# Designing a minibinder for a B30.2/SPRY domain

A tryptophan set in a loop is the most distinctive residue of this site, which also offers a tyrosine, a methionine and several arginines. The target is a B30.2/SPRY domain-containing protein from Bilateria, possibly a single domain of it, and the binder is a helical miniprotein of 90 residues. All structures and binding effects here come from computation rather than measurement.

Target sequence: MGQKVPGGIKTVDMRDPAFRPLKLELQALDCTKPARLDMLLDMPPAAPEVQVQHSWNNDDRSLNIFVKEDNKLVFHRHPVAQSTDAIRGRVGYTRGLHVWEISWAMRQRGTHAVVGVATGDAPLHSVGYTALVGNNHESWGWDLGRNKLYHDGKNQPGKTYPAFLEPDETFIVPDSFLVVLDMDEGTLSFIVDGQYLGVAFRGLKGKKLYPVVSAVWGHCEIRIRYINGLDPPHTLREPPRRCHVSWGTACGHAPGV

Starting binder sequence: GEEDFSEENQERIRRLRELKAEAQRKLDEGDPGSLQEMKAEMEQEVREEIEDLWENEEDEEIADRVTRILWRILIEAADMIQAHADEDNN

Predicted starting complex, target first:
């Protein structure tokens, strides 16, 4: 008699031909994306020089991390036991829409593989194999193994992401995926296999935020590749604030246009 | 399911589940030793299994699927150990 040993983990893999179901939910998620995201992704990719300008900052890292000399887009973590280590990107974004690719092989993730954004004040090292990015007020992270979002994680529970996951499901995060930072609307979100997964974090307006990753796996190598960025699409129309320069009254806005 | 994996890959999964169960028994018995060392030992065992898997499994899709299971076991074990540490701080 063939007995089925129950499988351990239910997985959601968007690359699986049997992946179904979520058509209406996926369409709803796609409606929440930044308005210019599709245009940004259709642009010619950023030149190699721009990719390097937006890559990892070898001067802003845990001492257990270094940026590789032969590939400036990749950092390497030393195999230090009992350590969680992070690095920031070179550019802190205050405005505009920015997209970058993270490449992180699954076999190199360990118990705490977190991708997100941080201020310049976020800690970049912790003793032990622990939460780091997202475990404080200065960072926001997606834990790739737990499928949870963390911000102020010492005081706040993680939030399931993608939101469509059932409690007994895990979402397969492939080796490469996109991070979408909208500093004009103040949101962070992710794209996996071309699917926009919805807004992960809100409330980011007015900050200066860097790409950040925290890792626990020895010899892991994580690549960041800046895809492109768009400055704010409009110059704010500001009426003159000084009365000595005569200006017309601000124009009325057209309803429903 | 898991029963479709090779016998070697099923044994990898079984070994890690046994490691998790042993860690649970140590925590339940009240003699865990260093929790950080327990987590480090489990991460080392999983690293060795993953390195051996990728060295010996020719089908990358199967290697990916087994890797995901091994990581899930490790994450569950790490969370189990962390929950015990949080109780000890009370």

In the starting model, binder helix 2 runs past target Y129, W217 and R107. Helix 3 lies against the target loop from M106 to T111 and reaches I172 and R146. Each trial makes its substitutions in the best design so far, called the reference, and is compared with it.

## Trial 1: A40Y

The A40Y variant looks like neither a better nor a worse binder than the reference in the prediction. Binder A40, on helix 2, rests against target Y129. Tyrosine keeps that contact and extends to target A81, but the backbone hydrogen bond between binder Q36 and target Q82 disappears. The gain and the loss may cancel out. The starting design remains the reference.

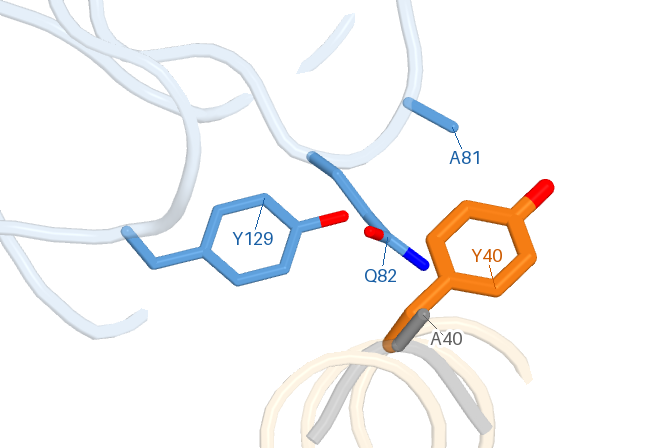
A40Y near target A81, Q82 and Y129, with the old side chain in gray, the new one in orange and target residues in blue. Throughout, dashed lines are the polar contacts of just the one model drawn; a bond that most other predictions lack is treated as absent in the text.

## Trial 2: K39F

Versus the reference, K39F is predicted to be the stronger binder. Lysine and phenylalanine both lie against target Y129 from this helix 2 position, but an aromatic ring plausibly makes a better partner for tyrosine than a flexible, charged chain.

The binder also shifts on the target. Its E43 gains a hydrogen bond to target Y129, and its R72 gains one to the backbone of target G145. Binder Q36 loses its bond to target Q82, and binder W71 stops packing against target M106. Some of the benefit may therefore come from the new placement. K39F is carried forward.

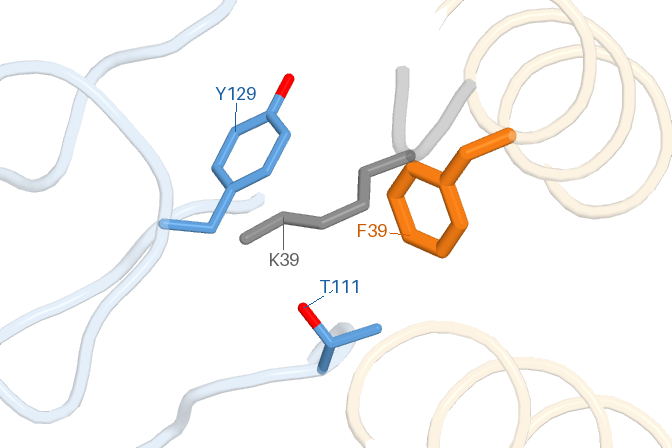
K39F with target T111 and Y129.

## Trial 3: A78H

For A78H, the computed comparison with the reference comes out better. Alanine at this helix 3 position only grazes target T111 and R146, whereas histidine reaches target H112 and packs against it. The larger side chain probably fills space that a methyl group leaves empty, with a ring polar enough to suit its surroundings. A78H joins the reference.

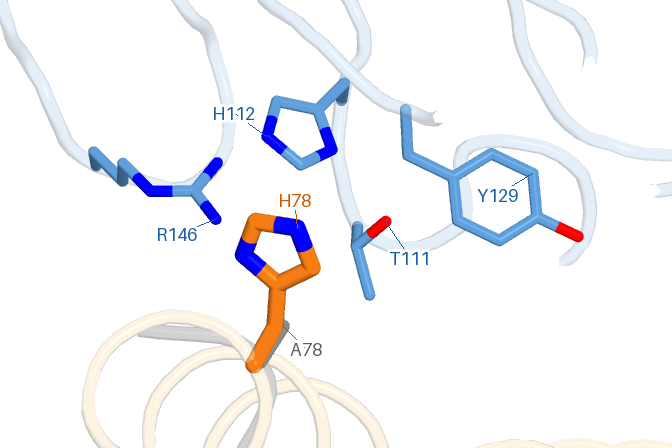
A78H among target T111, H112, Y129 and R146.

## Trial 4: R68I

With R68I adopted, the target is expected to be held more tightly. Binder R68, on helix 3, lies across target M106 and I172. Isoleucine keeps both contacts and adds target T170. A compact hydrocarbon side chain likely suits this largely nonpolar patch better than a long, charged one.

Elsewhere, binder E2 gains a hydrogen bond to the backbone of target I9, binder D64 forms a salt bridge with target R15, and binder I50 meets target R107. Binder E43 loses touch with target Y129, as does binder T67 with target R107. R68I is kept.

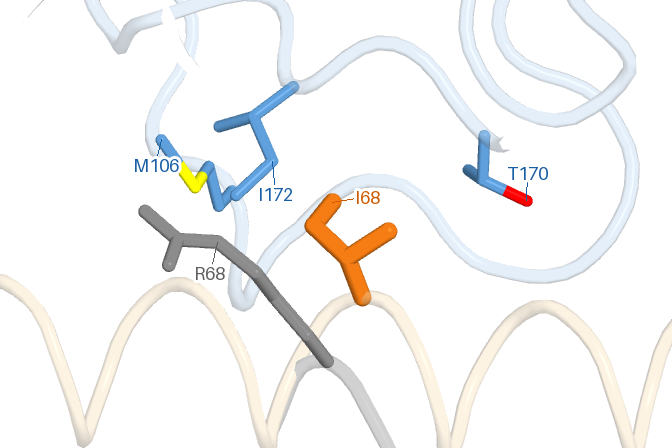
R68I beside target M106, T170 and I172.

## Trial 5: W54E/I68F/W71L

The W54E/I68F/W71L variant looks like a worse binder than the reference in the model. On helix 2, E54 replaces tryptophan's packing against target R107 with a salt bridge. On helix 3, F68 still covers target M106 and I172 but trades T170 for V173. Binder R65 and T67 lose their packing against target I172 and M106, respectively.

The most conspicuous loss is at binder position 71. Tryptophan there hydrogen-bonds to the backbone of target M106 and packs against R107, G110 and W217. Leucine has neither the ring NH nor the broad face, and only brushes target M106 and G110. That makes W71L the likeliest cause, though the trial does not isolate it. None of these substitutions is kept.

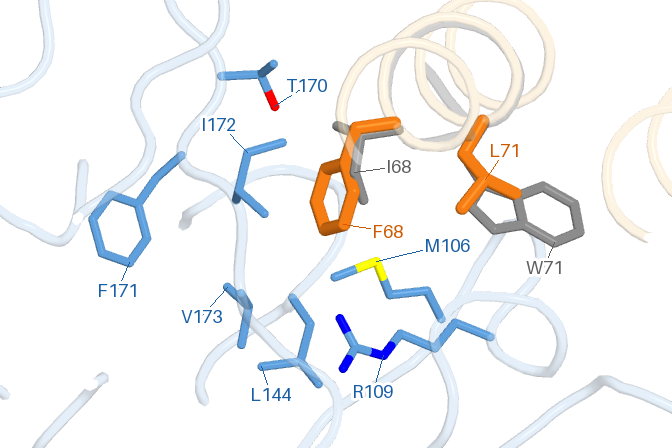
I68F and W71L with target residues including M106, R109, T170, I172 and V173.

## Trial 6: E43D

Against the reference, E43D is probably an equally good binder, by prediction. Binder E43, on helix 2, packs against target W217 in the current model, and the shorter aspartate hardly reaches it. Binder R65 also loses contact with target T11. Neither contact seems to contribute much, and the reference stays as it is.

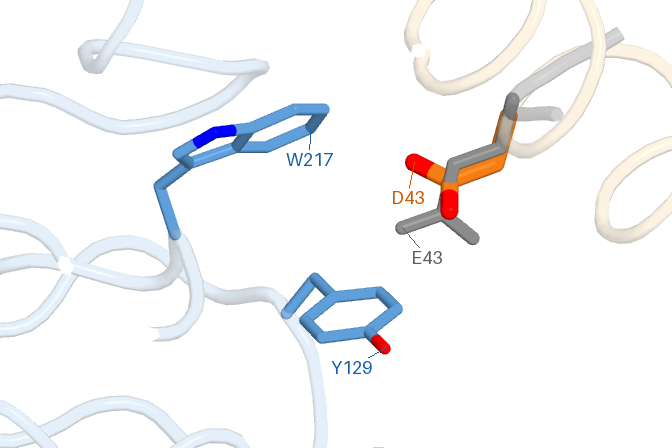
E43D near target Y129 and W217.

## Trial 7: R47Q

The computed comparison puts R47Q about level with the reference. Arginine and glutamine both pack against target W217 from helix 2, which suggests that a positive charge is not needed beside this ring. A hydrogen bond from binder R17 to the backbone of target G7 goes at no evident cost. R47Q is not carried forward.

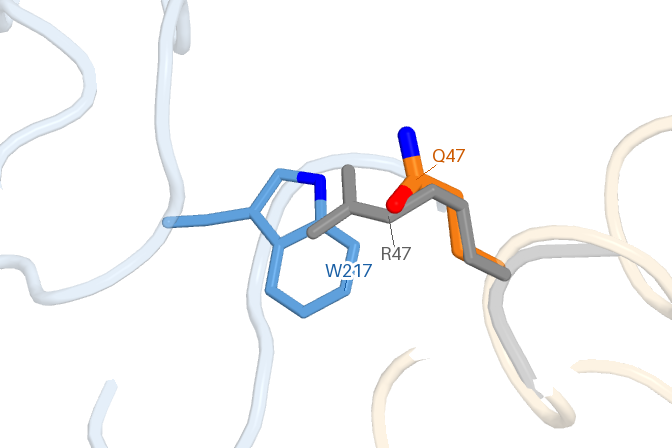
R47Q next to target W217.

## Trial 8: E2D/R17H/I75A

Should E2D/R17H/I75A be adopted, the target is expected to be held about as tightly as before. In the binder's N-terminal loop, D2 gives up glutamate's packing against target G8 and its hydrogen bond to the I9 backbone, and merely skims target Q3 and D16. On helix 1, H17 bonds to the backbone of target P6 instead of G7 and packs against G7 and I9. On helix 3, A75 keeps target T111 but loses isoleucine's packing against G145 and R146, while its backbone hydrogen-bonds to R146.

The binder shifts as well, and its R65 gains a salt bridge with target D13 as its D64 loses one with target R15. Gains and losses may offset each other, so no single substitution can be called harmless. The reference is unchanged.

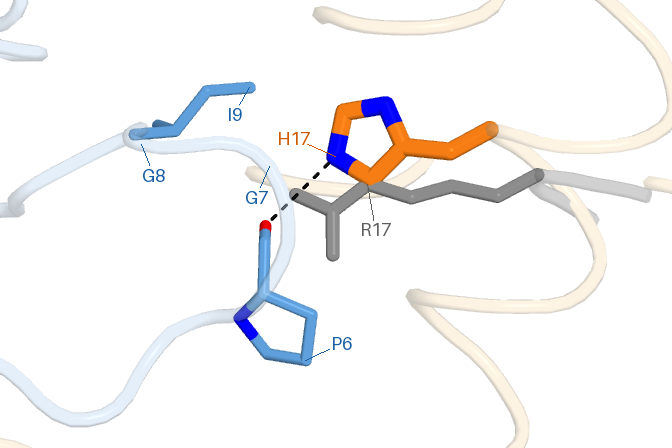
R17H alongside target P6, G7, G8 and I9.

## Trial 9: W54D/I69Y/R72H

The W54D/I69Y/R72H variant looks like a better binder than the reference in the prediction. On helix 2, D54 exchanges packing against target R107 for a salt bridge with it. On helix 3, Y69 and H72 both stay against target I9, although position 69 loses target T11 and position 72 loses its hydrogen bond to target T170.

Binder E60 also pairs with target R107, and binder E43 regains its packing and hydrogen bond with target Y129. Meanwhile, binder E2 and R17 lose their bonds to the target backbone, and binder D64 parts from target R15. Surrounding target R107 with acidic side chains is a plausible source of the gain. However, W54E makes a similar bridge in the losing combination of trial 5, and no substitution here is tested alone. All three enter the reference.

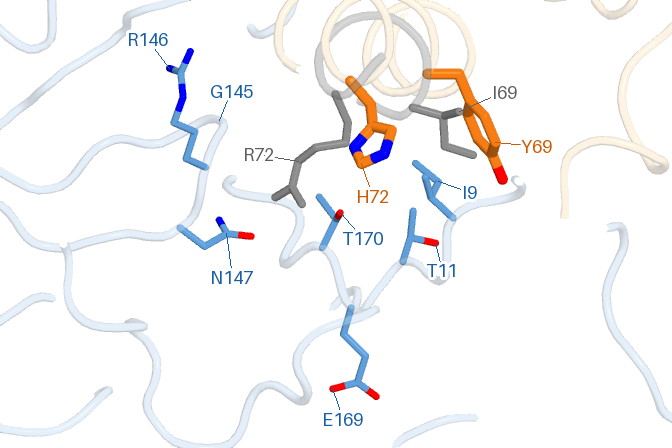
I69Y and R72H with target residues including I9, T11, R146 and T170.

## Trial 10: R47K/L53I/E60Q

Versus the reference, R47K/L53I/E60Q is predicted to be the weaker binder. On helix 2, K47 makes only glancing contact with target W217, where arginine packs against it, and I53 loses leucine's marginal contact with target R107. On helix 3, neutral Q60 cannot keep glutamate's salt bridge to target R107.

Binder A63 and D64 also lose their packing and salt bridge, respectively, with that arginine, and binder E43 no longer packs against target Y129. The losses cluster around target R107, which points toward E60Q without singling it out. The reference stands.

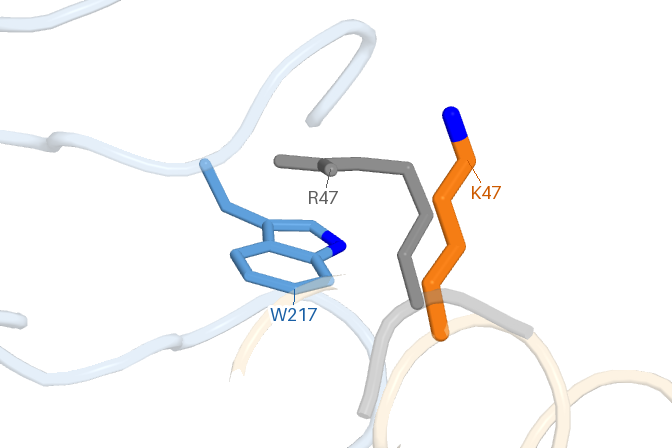
R47K beside target W217.

## Trial 11: E61V

For E61V, the computed result is roughly equivalent to the reference. Binder E61, on helix 3, sits close to the like charge of target D13. Valine removes that pairing and makes no lasting target contact, while binder V46 gains packing against target W217. The repulsion may simply be mild, perhaps screened by water. E61 stays.

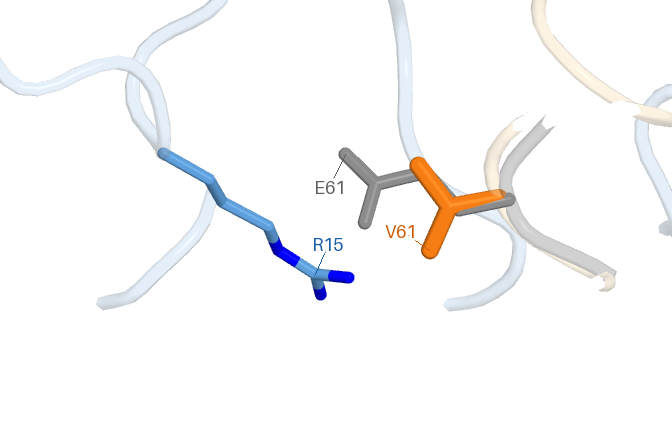
E61V near target R15.

## Trial 12: E43L

With E43L in place, the target is expected to be held about equally tightly. Binder E43 now both hydrogen-bonds to target Y129 and packs against it. Leucine keeps only the packing, and binder H78 gains a hydrogen bond to the Y129 backbone, which may compensate. Together with E43D, this suggests that position 43 is tolerant of both size and charge. The substitution is not kept.

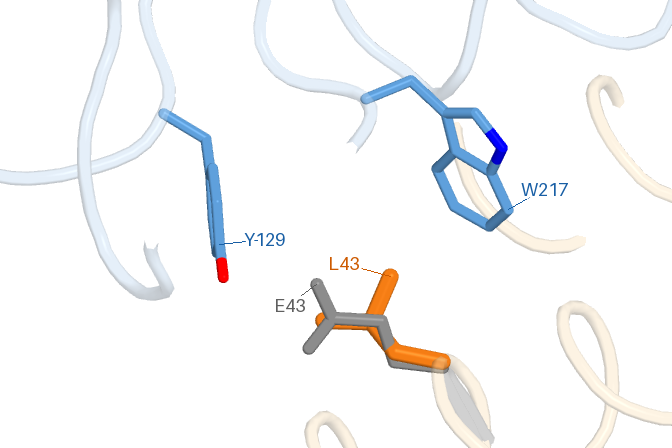
E43L with target Y129 and W217.

## Trial 13: L53A/E60G/H78F

The L53A/E60G/H78F variant looks like a worse binder than the reference in the model. Binder A53 loses leucine's faint contact with target R107, and G60 removes the salt bridge to it. Glycine may also loosen helix 3. Binder F78 packs against target H112 and Y129, as histidine does in the reference. Binder E43 loses its hold on target Y129, and binder E61 moves away from target D13.

As in trial 10, a weaker prediction accompanies the loss of E60. Both trials also alter L53, however, and an effect of H78F cannot be excluded. The reference is retained.

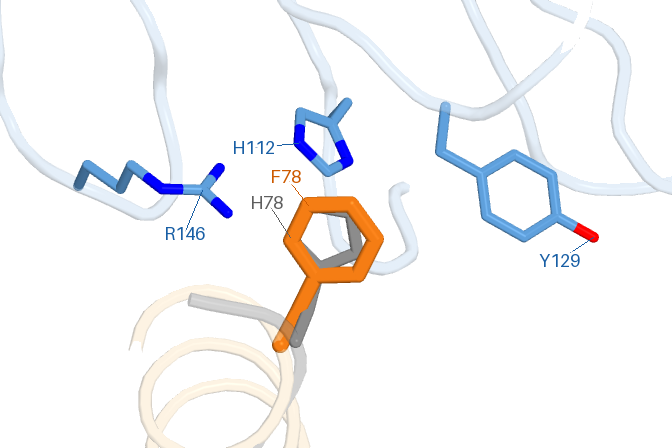
H78F among target H112, Y129 and R146.

## Trial 14: R47M

Compared with the reference, R47M is predicted to bind about equally well. Methionine makes only light contact with target W217, where arginine packs against it. As with R47Q, binder position 47 appears to matter little, which also makes R47K a less likely cause of the decline in trial 10. R47 stays.

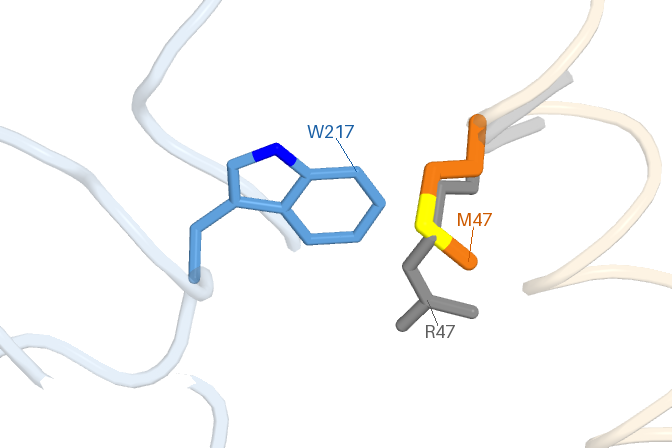
R47M next to target W217.

## The resulting design

The best design is the one from trial 9, carrying K39F/W54D/R68I/I69Y/R72H/A78H. It is predicted to bind far better than the starting design, and its interface is modelled with confidence.

Final binder sequence: GEEDFSEENQERIRRLRELKAEAQRKLDEGDPGSLQEMFAEMEQEVREEIEDLDENEEDEEIADRVTIYLWHILIEAHDMIQAHADEDNN

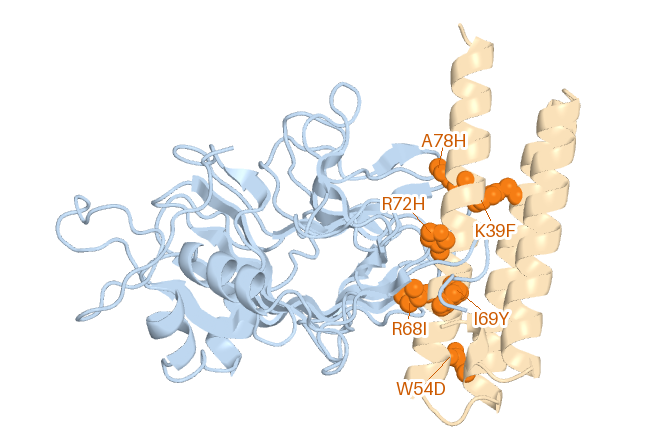
The final complex, with the target in pale blue, the binder in pale orange and side chains that differ from the start as orange spheres.

## What this target wants from a binder

The predictions favor two helices laid across the target's loops, with binder W71 at the center, hydrogen-bonded to the target M106 backbone and packed against R107, R109, G110 and W217. The clearest evidence, from single substitutions, supports an aromatic side chain at binder position 39 against target Y129, a compact hydrophobic one at 68 against target M106, and histidine at 78 against target H112.

They also favor acidic side chains at binder positions 54, 60 and 64 around target R107, although that support comes from combined changes. Binder Y69 and H72 cover target I9, L74 and I75 cover target T111, and D79 pairs with target R146, but their individual contributions are untested.

Shrinking binder W71 or removing the charge at E60 is best avoided, since each occurs only in combinations predicted to bind more weakly. The single substitutions tried at binder positions 40, 43, 47 and 61 bring little predicted change.